# A nanobody against a deazaflavin-dependent nitroreductase

Our target is a deazaflavin-dependent nitroreductase from Mycobacteroides, or possibly one domain of it. The site we'll look at is a surface of strands and their neighboring loops.

Here is the target: MPRGVGVLTTIGRKSGSPRVTYVKAVRDGDRAYLAAITGRHTLWVKNIQANPQVSLRLTDGTYSGAARPIAPGDPVYDAARERFCGVIHPFDYVENMFHRKGLPSRRKIIELHRAWFEGGAPLVVELDTRA

And here is our starting binder, a 116-residue nanobody: EVQLQASGGGLVQAGGSLRLSCAASRSISTLLDMGWYRQAPGKQRELVASINIDGDTLYPDSVKGRFAISRDNAENTVYLQMNSLKPEDTAVYYCNTISTGFKKFWGQGTQVTVSS

Every structure and binding effect you'll meet comes from computation, and none from the bench. Residues are numbered sequentially along each chain, without an antibody scheme. Each variant makes one swap in the best design so far and is compared with that design.

## 1. L58I

The L58I variant is predicted to bind the target worse. Our Leu58, in CDR2, rests against the target's Met1, Arg57 and Thr59. Isoleucine is equally greasy but branches closer to the backbone, which may spoil that fit. The new complex is too uncertain to check.

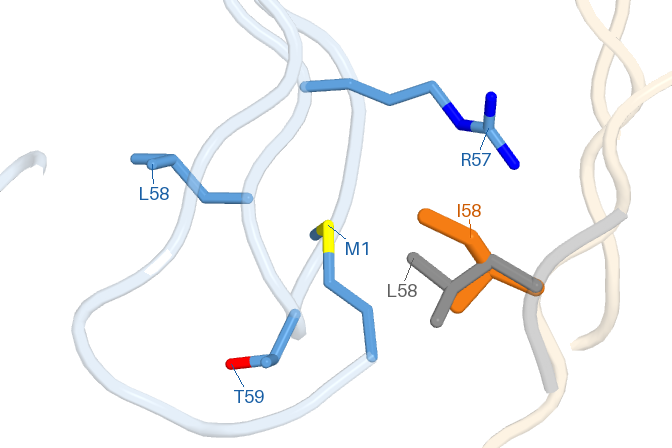
L58I beside target Met1, Arg57, Leu58 and Thr59, with the old side chain gray, the new one orange and target residues blue. Only one of the repeated predictions is pictured each time, with dashes for its possible hydrogen bonds; only those that persist from model to model count as bonds in the text.

## 2. D33E

Predicted binding by the D33E variant trails that of the starting design. Asp33, in CDR1, forms a salt bridge with target Arg57, and both touches and hydrogen-bonds to target Thr62. Glutamate keeps the charge but may overshoot these partners, though we get no reliable placement for it.

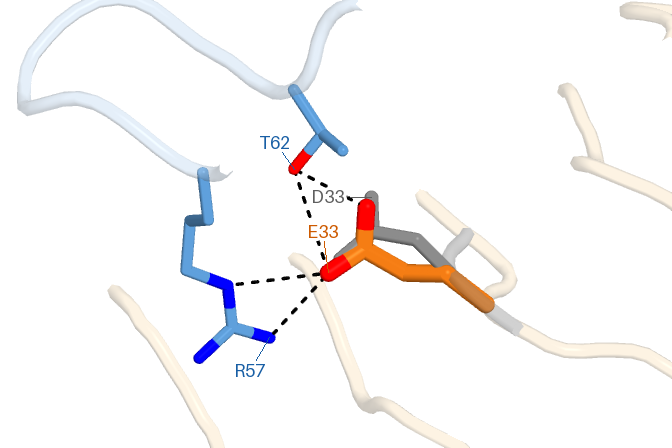
D33E with target Arg57 and Thr62.

## 3. L32M

Against the target, the L32M variant is expected to perform worse. Next door in CDR1, Leu32 sits on the target's Thr9 and Pro18. Methionine is longer and more flexible, so perhaps it fills that spot less snugly. Its own contacts remain unresolved.

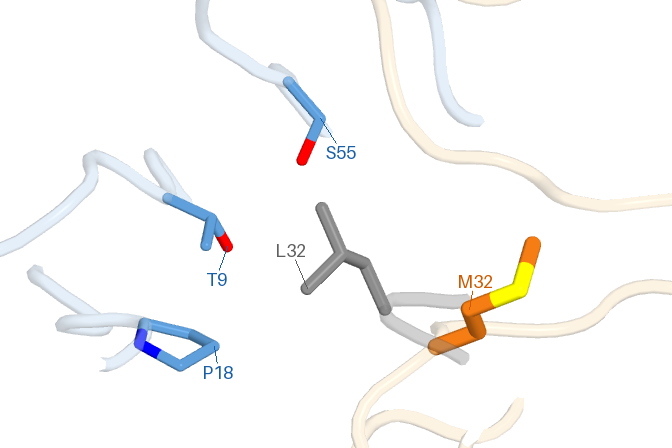
L32M, overlaid on the earlier pose, with target Thr9, Pro18 and Ser55.

## 4. F102M

Moving to CDR3, note that F102M is expected to weaken the complex. Phe102 lies across target Ile11, Gln53, Val54 and Ser55, while its backbone hydrogen-bonds to target Ser64. The variant's position is uncertain, but a thin chain plausibly covers this patch less well than a flat ring.

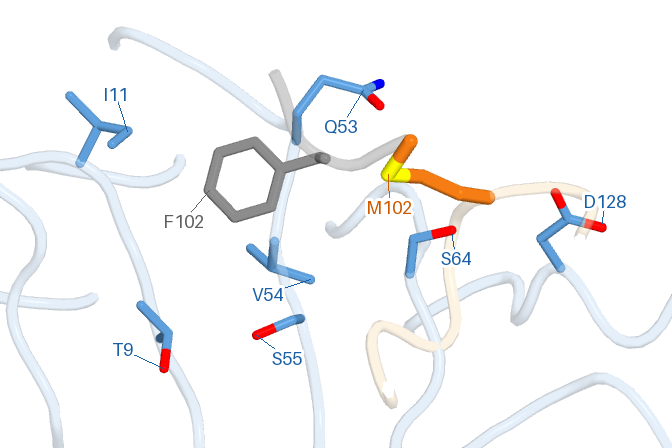
F102M, overlaid on the earlier pose, with target residues including Ile11, Gln53, Val54 and Ser55.

## 5. L32F

With L32F, modelled target binding is diminished. An aromatic ring may be too bulky for the place leucine occupies against target Thr9 and Pro18. With no trustworthy complex to inspect, that remains an inference.

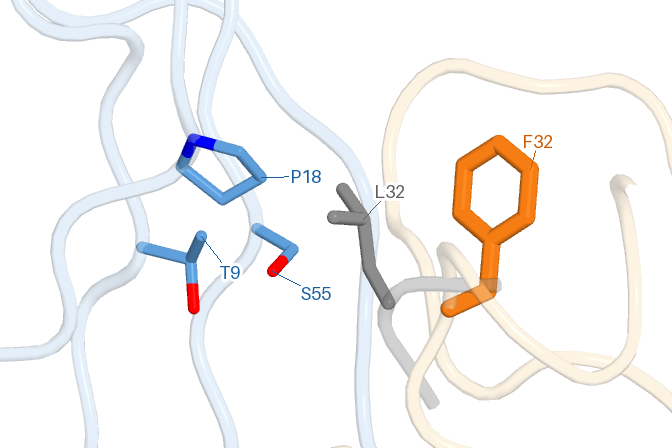
L32F, overlaid on the earlier pose, with target Thr9, Pro18 and Ser55.

## 6. I98V

The I98V variant is predicted to leave this binder less able to bind. Ile98, in CDR3, nestles against target Ser55, Thr62, Tyr63 and Ser64. Valine is one carbon shorter and could leave a gap there, although the model cannot place it with confidence.

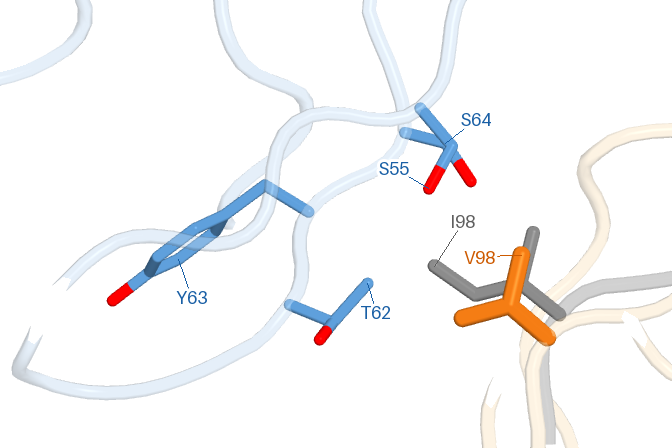
I98V with target Ser55, Thr62, Tyr63 and Ser64.

## 7. N52S

The N52S variant is computed to bind the target worse. Asn52, in CDR2, leans on target Arg57, and the smaller serine may not reach that far. We have no dependable view of the new contacts.

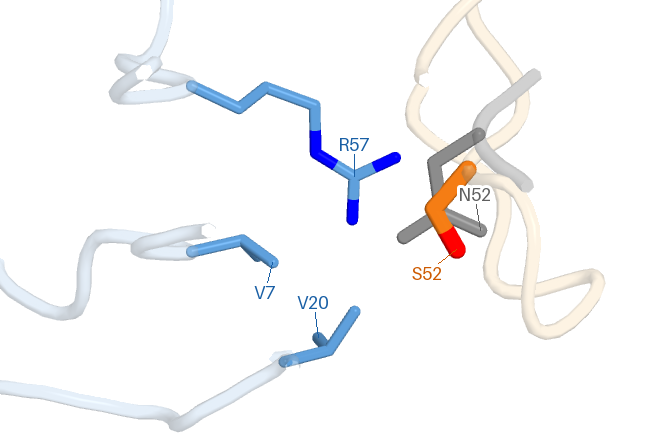
N52S with target Val7, Val20 and Arg57.

## 8. L58D

Expected binding by the L58D variant falls behind that of the starting design. An acid near target Arg57 sounds attractive, but it replaces the hydrocarbon that meets Met1, Arg57 and Thr59. The variant finds no clear orientation. Together with isoleucine, it suggests that leucine's shape matters here.

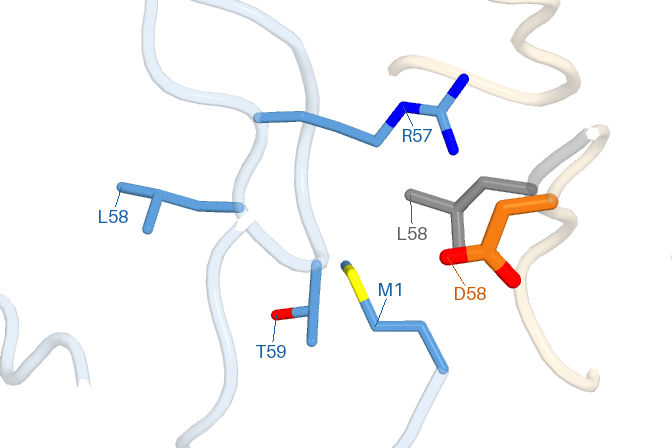
L58D, overlaid on the earlier pose, with target Met1, Arg57, Leu58 and Thr59.

## 9. S50A

Against the target, the S50A variant performs worse in the prediction. Ser50, in CDR2, only grazes target Arg57 and Thr62, and alanine's contacts are uncertain. The hydroxyl may suit these polar neighbors, but so little contact doesn't explain the result.

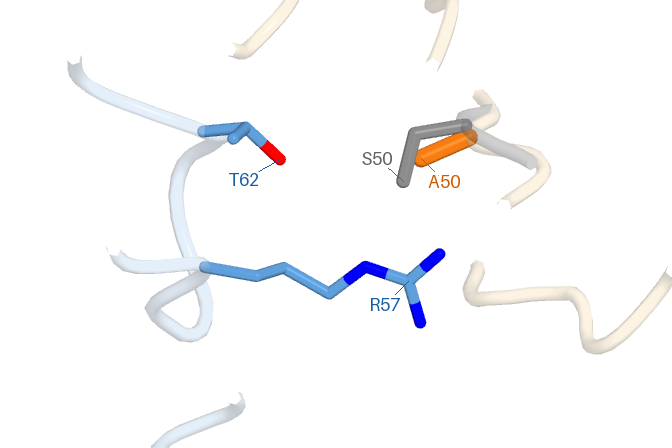
S50A, overlaid on the earlier pose, with target Arg57 and Thr62.

## 10. L32G

L32G is expected to weaken the complex, and it yields no convincing arrangement of the two proteins. Glycine removes the side chain that meets target Thr9 and Pro18, and it may also loosen CDR1.

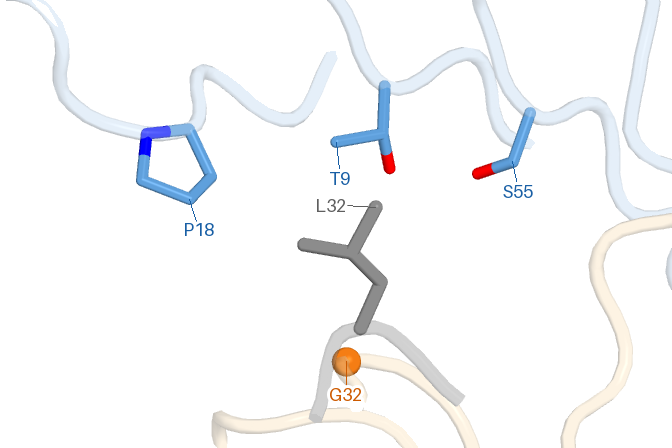
L32G, overlaid on the earlier pose, with target Thr9, Pro18 and Ser55.

## 11. D33S

For D33S, predicted binding is reduced. Serine might still hydrogen-bond to target Thr62, but it has no charge to offer Arg57. Its placement is in doubt, yet beside glutamate it suggests that both length and charge count. We stay with the starting design.

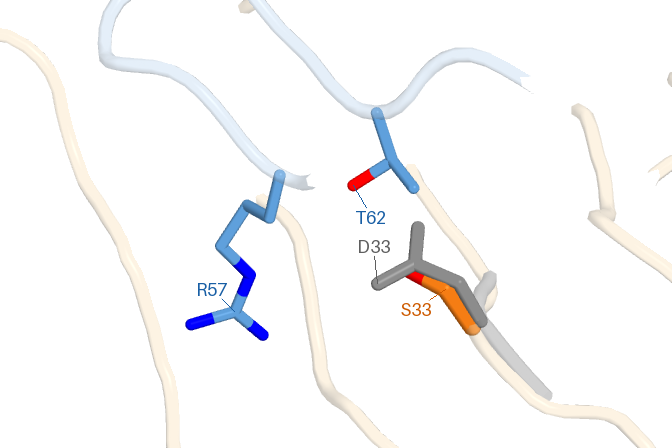
D33S, overlaid on the earlier pose, with target Arg57 and Thr62.

## 12. T57L

The T57L variant is predicted to leave this binder better able to bind. Why? The contacts don't say. Our residue 57, in CDR2, just brushes the target's Arg57 as either threonine or leucine. Elsewhere, our Ile98 slips off target Ser64, and our Lys104 loses its hydrogen bond to the backbone of target Asp128. We carry T57L forward.

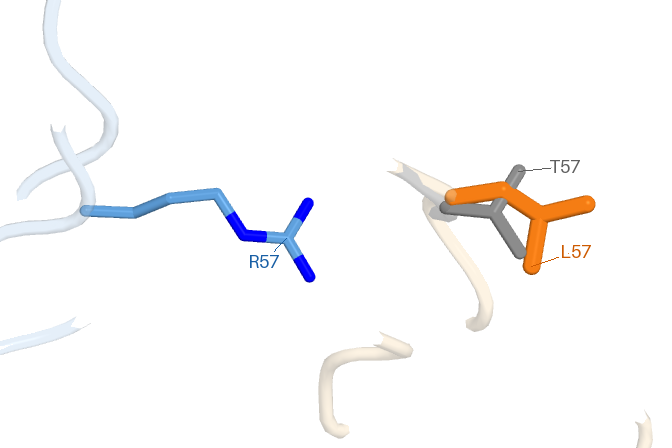
T57L with target Arg57.

## 13. L32H

The L32H variant is predicted to bind far worse than the T57L design, and its geometry is unreliable. Histidine brings a polar ring to where leucine meets target Thr9 and Pro18. Since methionine, phenylalanine and glycine also fall short, this spot seems to want a compact, branched hydrocarbon.

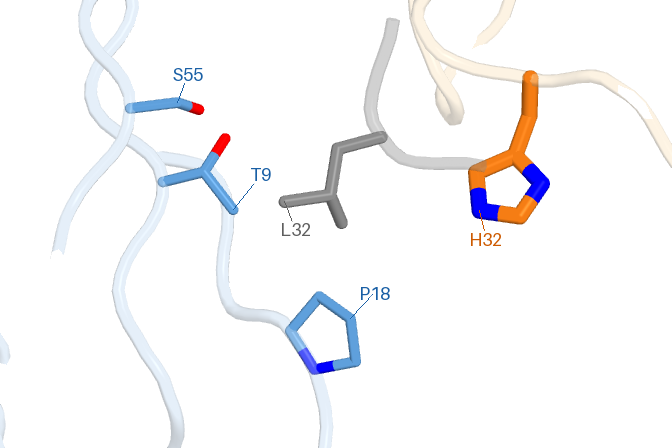
L32H, overlaid on the earlier pose, with target Thr9, Pro18 and Ser55.

## 14. T100R

Computed binding by the T100R variant surpasses that of the best design so far. Thr100, in CDR3, hardly reaches target Ile11. Arginine extends to lie against target Pro18 and hydrogen-bond to the backbone of target Gly16. Its long stem and hydrogen-donating tip probably outweigh the contact our Leu58 loses with target Thr59. We keep T100R alongside T57L.

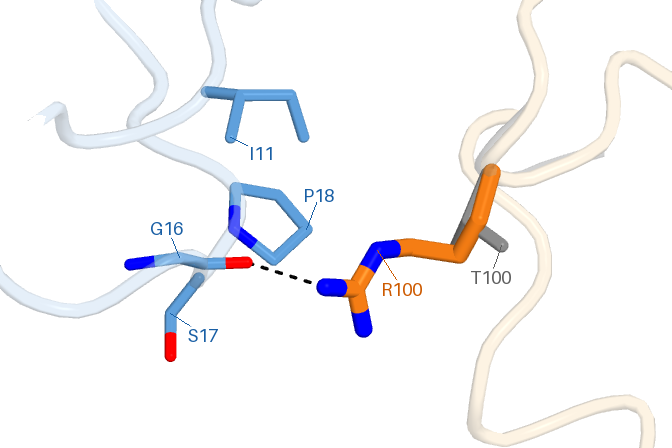
T100R with target Ile11, Gly16, Ser17 and Pro18.

## 15. D56Y

Against the target, the D56Y variant is expected to perform far worse. In the best design so far, Asp56 in CDR2 hydrogen-bonds to target Tyr22 and, through its backbone, to target Arg57. Tyrosine keeps only the backbone bond. Our Ile53 also leaves target Pro18, and our Arg100 lets go of target Gly16, so the large ring may be nudging the binder out of position.

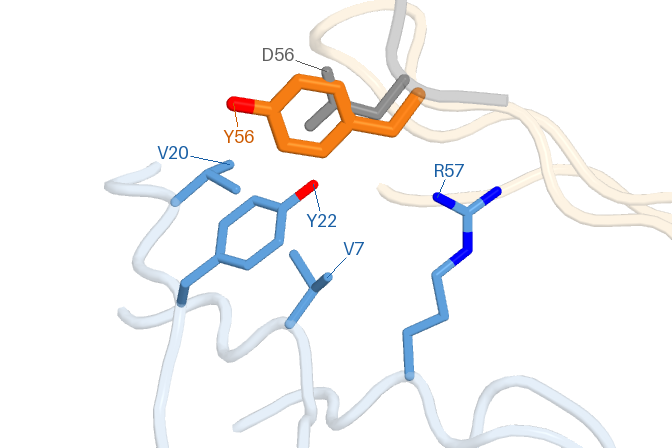
D56Y with target Val7, Val20, Tyr22 and Arg57.

## 16. D56S

Note that D56S is expected to strengthen the complex greatly. Serine keeps both of aspartate's hydrogen bonds and adds another to target Arg57. A small hydroxyl seems to fit between Tyr22 and Arg57 better than either an acid or a ring.

The neighbors adjust too. Our Asp54 gains a hydrogen bond to target Tyr22, our framework Asp61 forms a salt bridge with target Arg3, and our Leu58 trades target Met1 for Thr59. Meanwhile, target Arg57 loses its salt bridge with our Asp33 and its contact with our Asn52. We carry D56S forward.

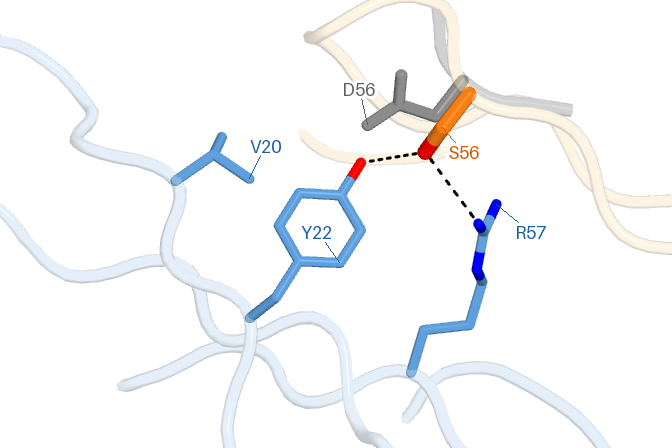
D56S with target Val20, Tyr22 and Arg57.

## 17. D33N

With D33N, predicted binding is sharply diminished. By now Asp33 has no salt bridge, only its contact and hydrogen bond with target Thr62, so a neutral look-alike might seem harmless. Yet the variant has no credible placement. Taken with glutamate and serine, this suggests a need for a short carboxylate that goes beyond the bridge.

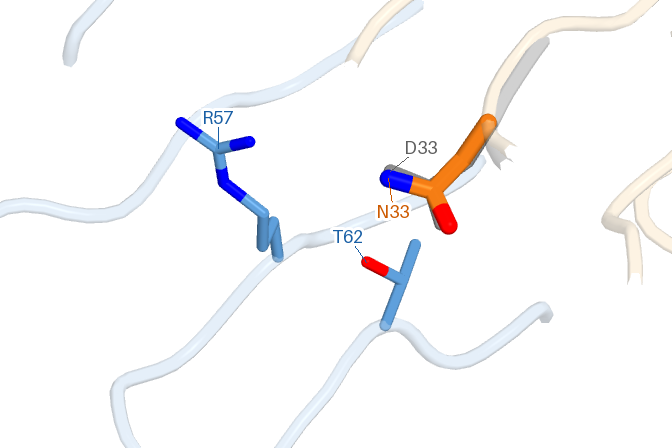
D33N, overlaid on the earlier pose, with target Arg57 and Thr62.

## 18. D54N

The D54N variant is expected to leave this binder much less able to bind. Asp54, in CDR2, touches target Val20 and hydrogen-bonds to target Tyr22. Asparagine keeps the touch but loses the bond, perhaps because an amide is a weaker acceptor. The Ile53 contact with target Pro18 and the Asp61 bridge to target Arg3 also go. Our Asp33 and Asn52 return to target Arg57, and our Leu58 to target Met1, but evidently that doesn't compensate.

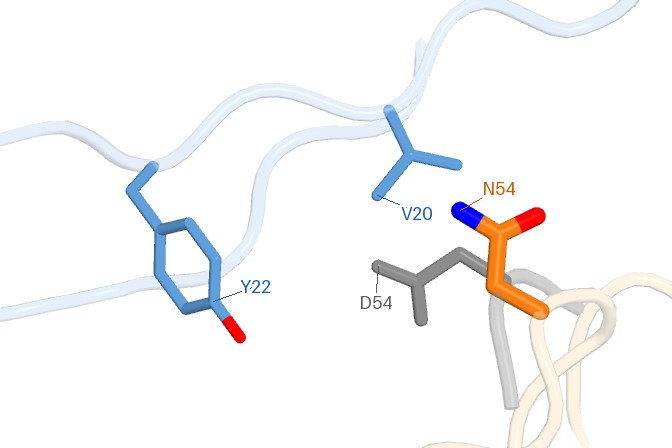
D54N with target Val20 and Tyr22.

## What this target wants

The best design overall is T57L+T100R+D56S. It is predicted to bind far better than the start, and its interface is modelled with confidence.

Here is its sequence: EVQLQASGGGLVQAGGSLRLSCAASRSISTLLDMGWYRQAPGKQRELVASINIDGSLLYPDSVKGRFAISRDNAENTVYLQMNSLKPEDTAVYYCNTISRGFKKFWGQGTQVTVSS

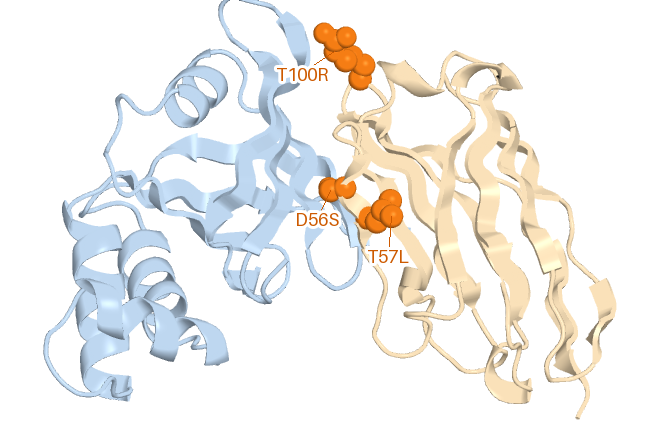
The whole final complex, with the target pale blue, the binder pale orange and the changed side chains as orange spheres.

So what do the predictions favor? For packing, they favor Leu32 on target Thr9 and Pro18, Leu58 on target Arg57 and Thr59, Ile98 along target residues 62 to 64, and the Phe102 ring over target Ile11 and residues 53 to 55. Our framework Tyr37, Leu47 and Trp106 also meet the target, but go untested.

For polar contacts, they favor short side chains: Asp33 at target Thr62, Asp54 at target Tyr22, Ser50 at target Arg57, and Ser56 linking Tyr22 and Arg57. At position 100 they reward an arginine long enough to reach the target's Gly16 backbone. They also prefer Asn52 and Leu57, for reasons the final contacts leave open.

They argue against bulk at 56, against neutralizing Asp33 or Asp54, and against reshaping the packing residues, even conservatively. Whether any of these designs really binds is a question for experiment.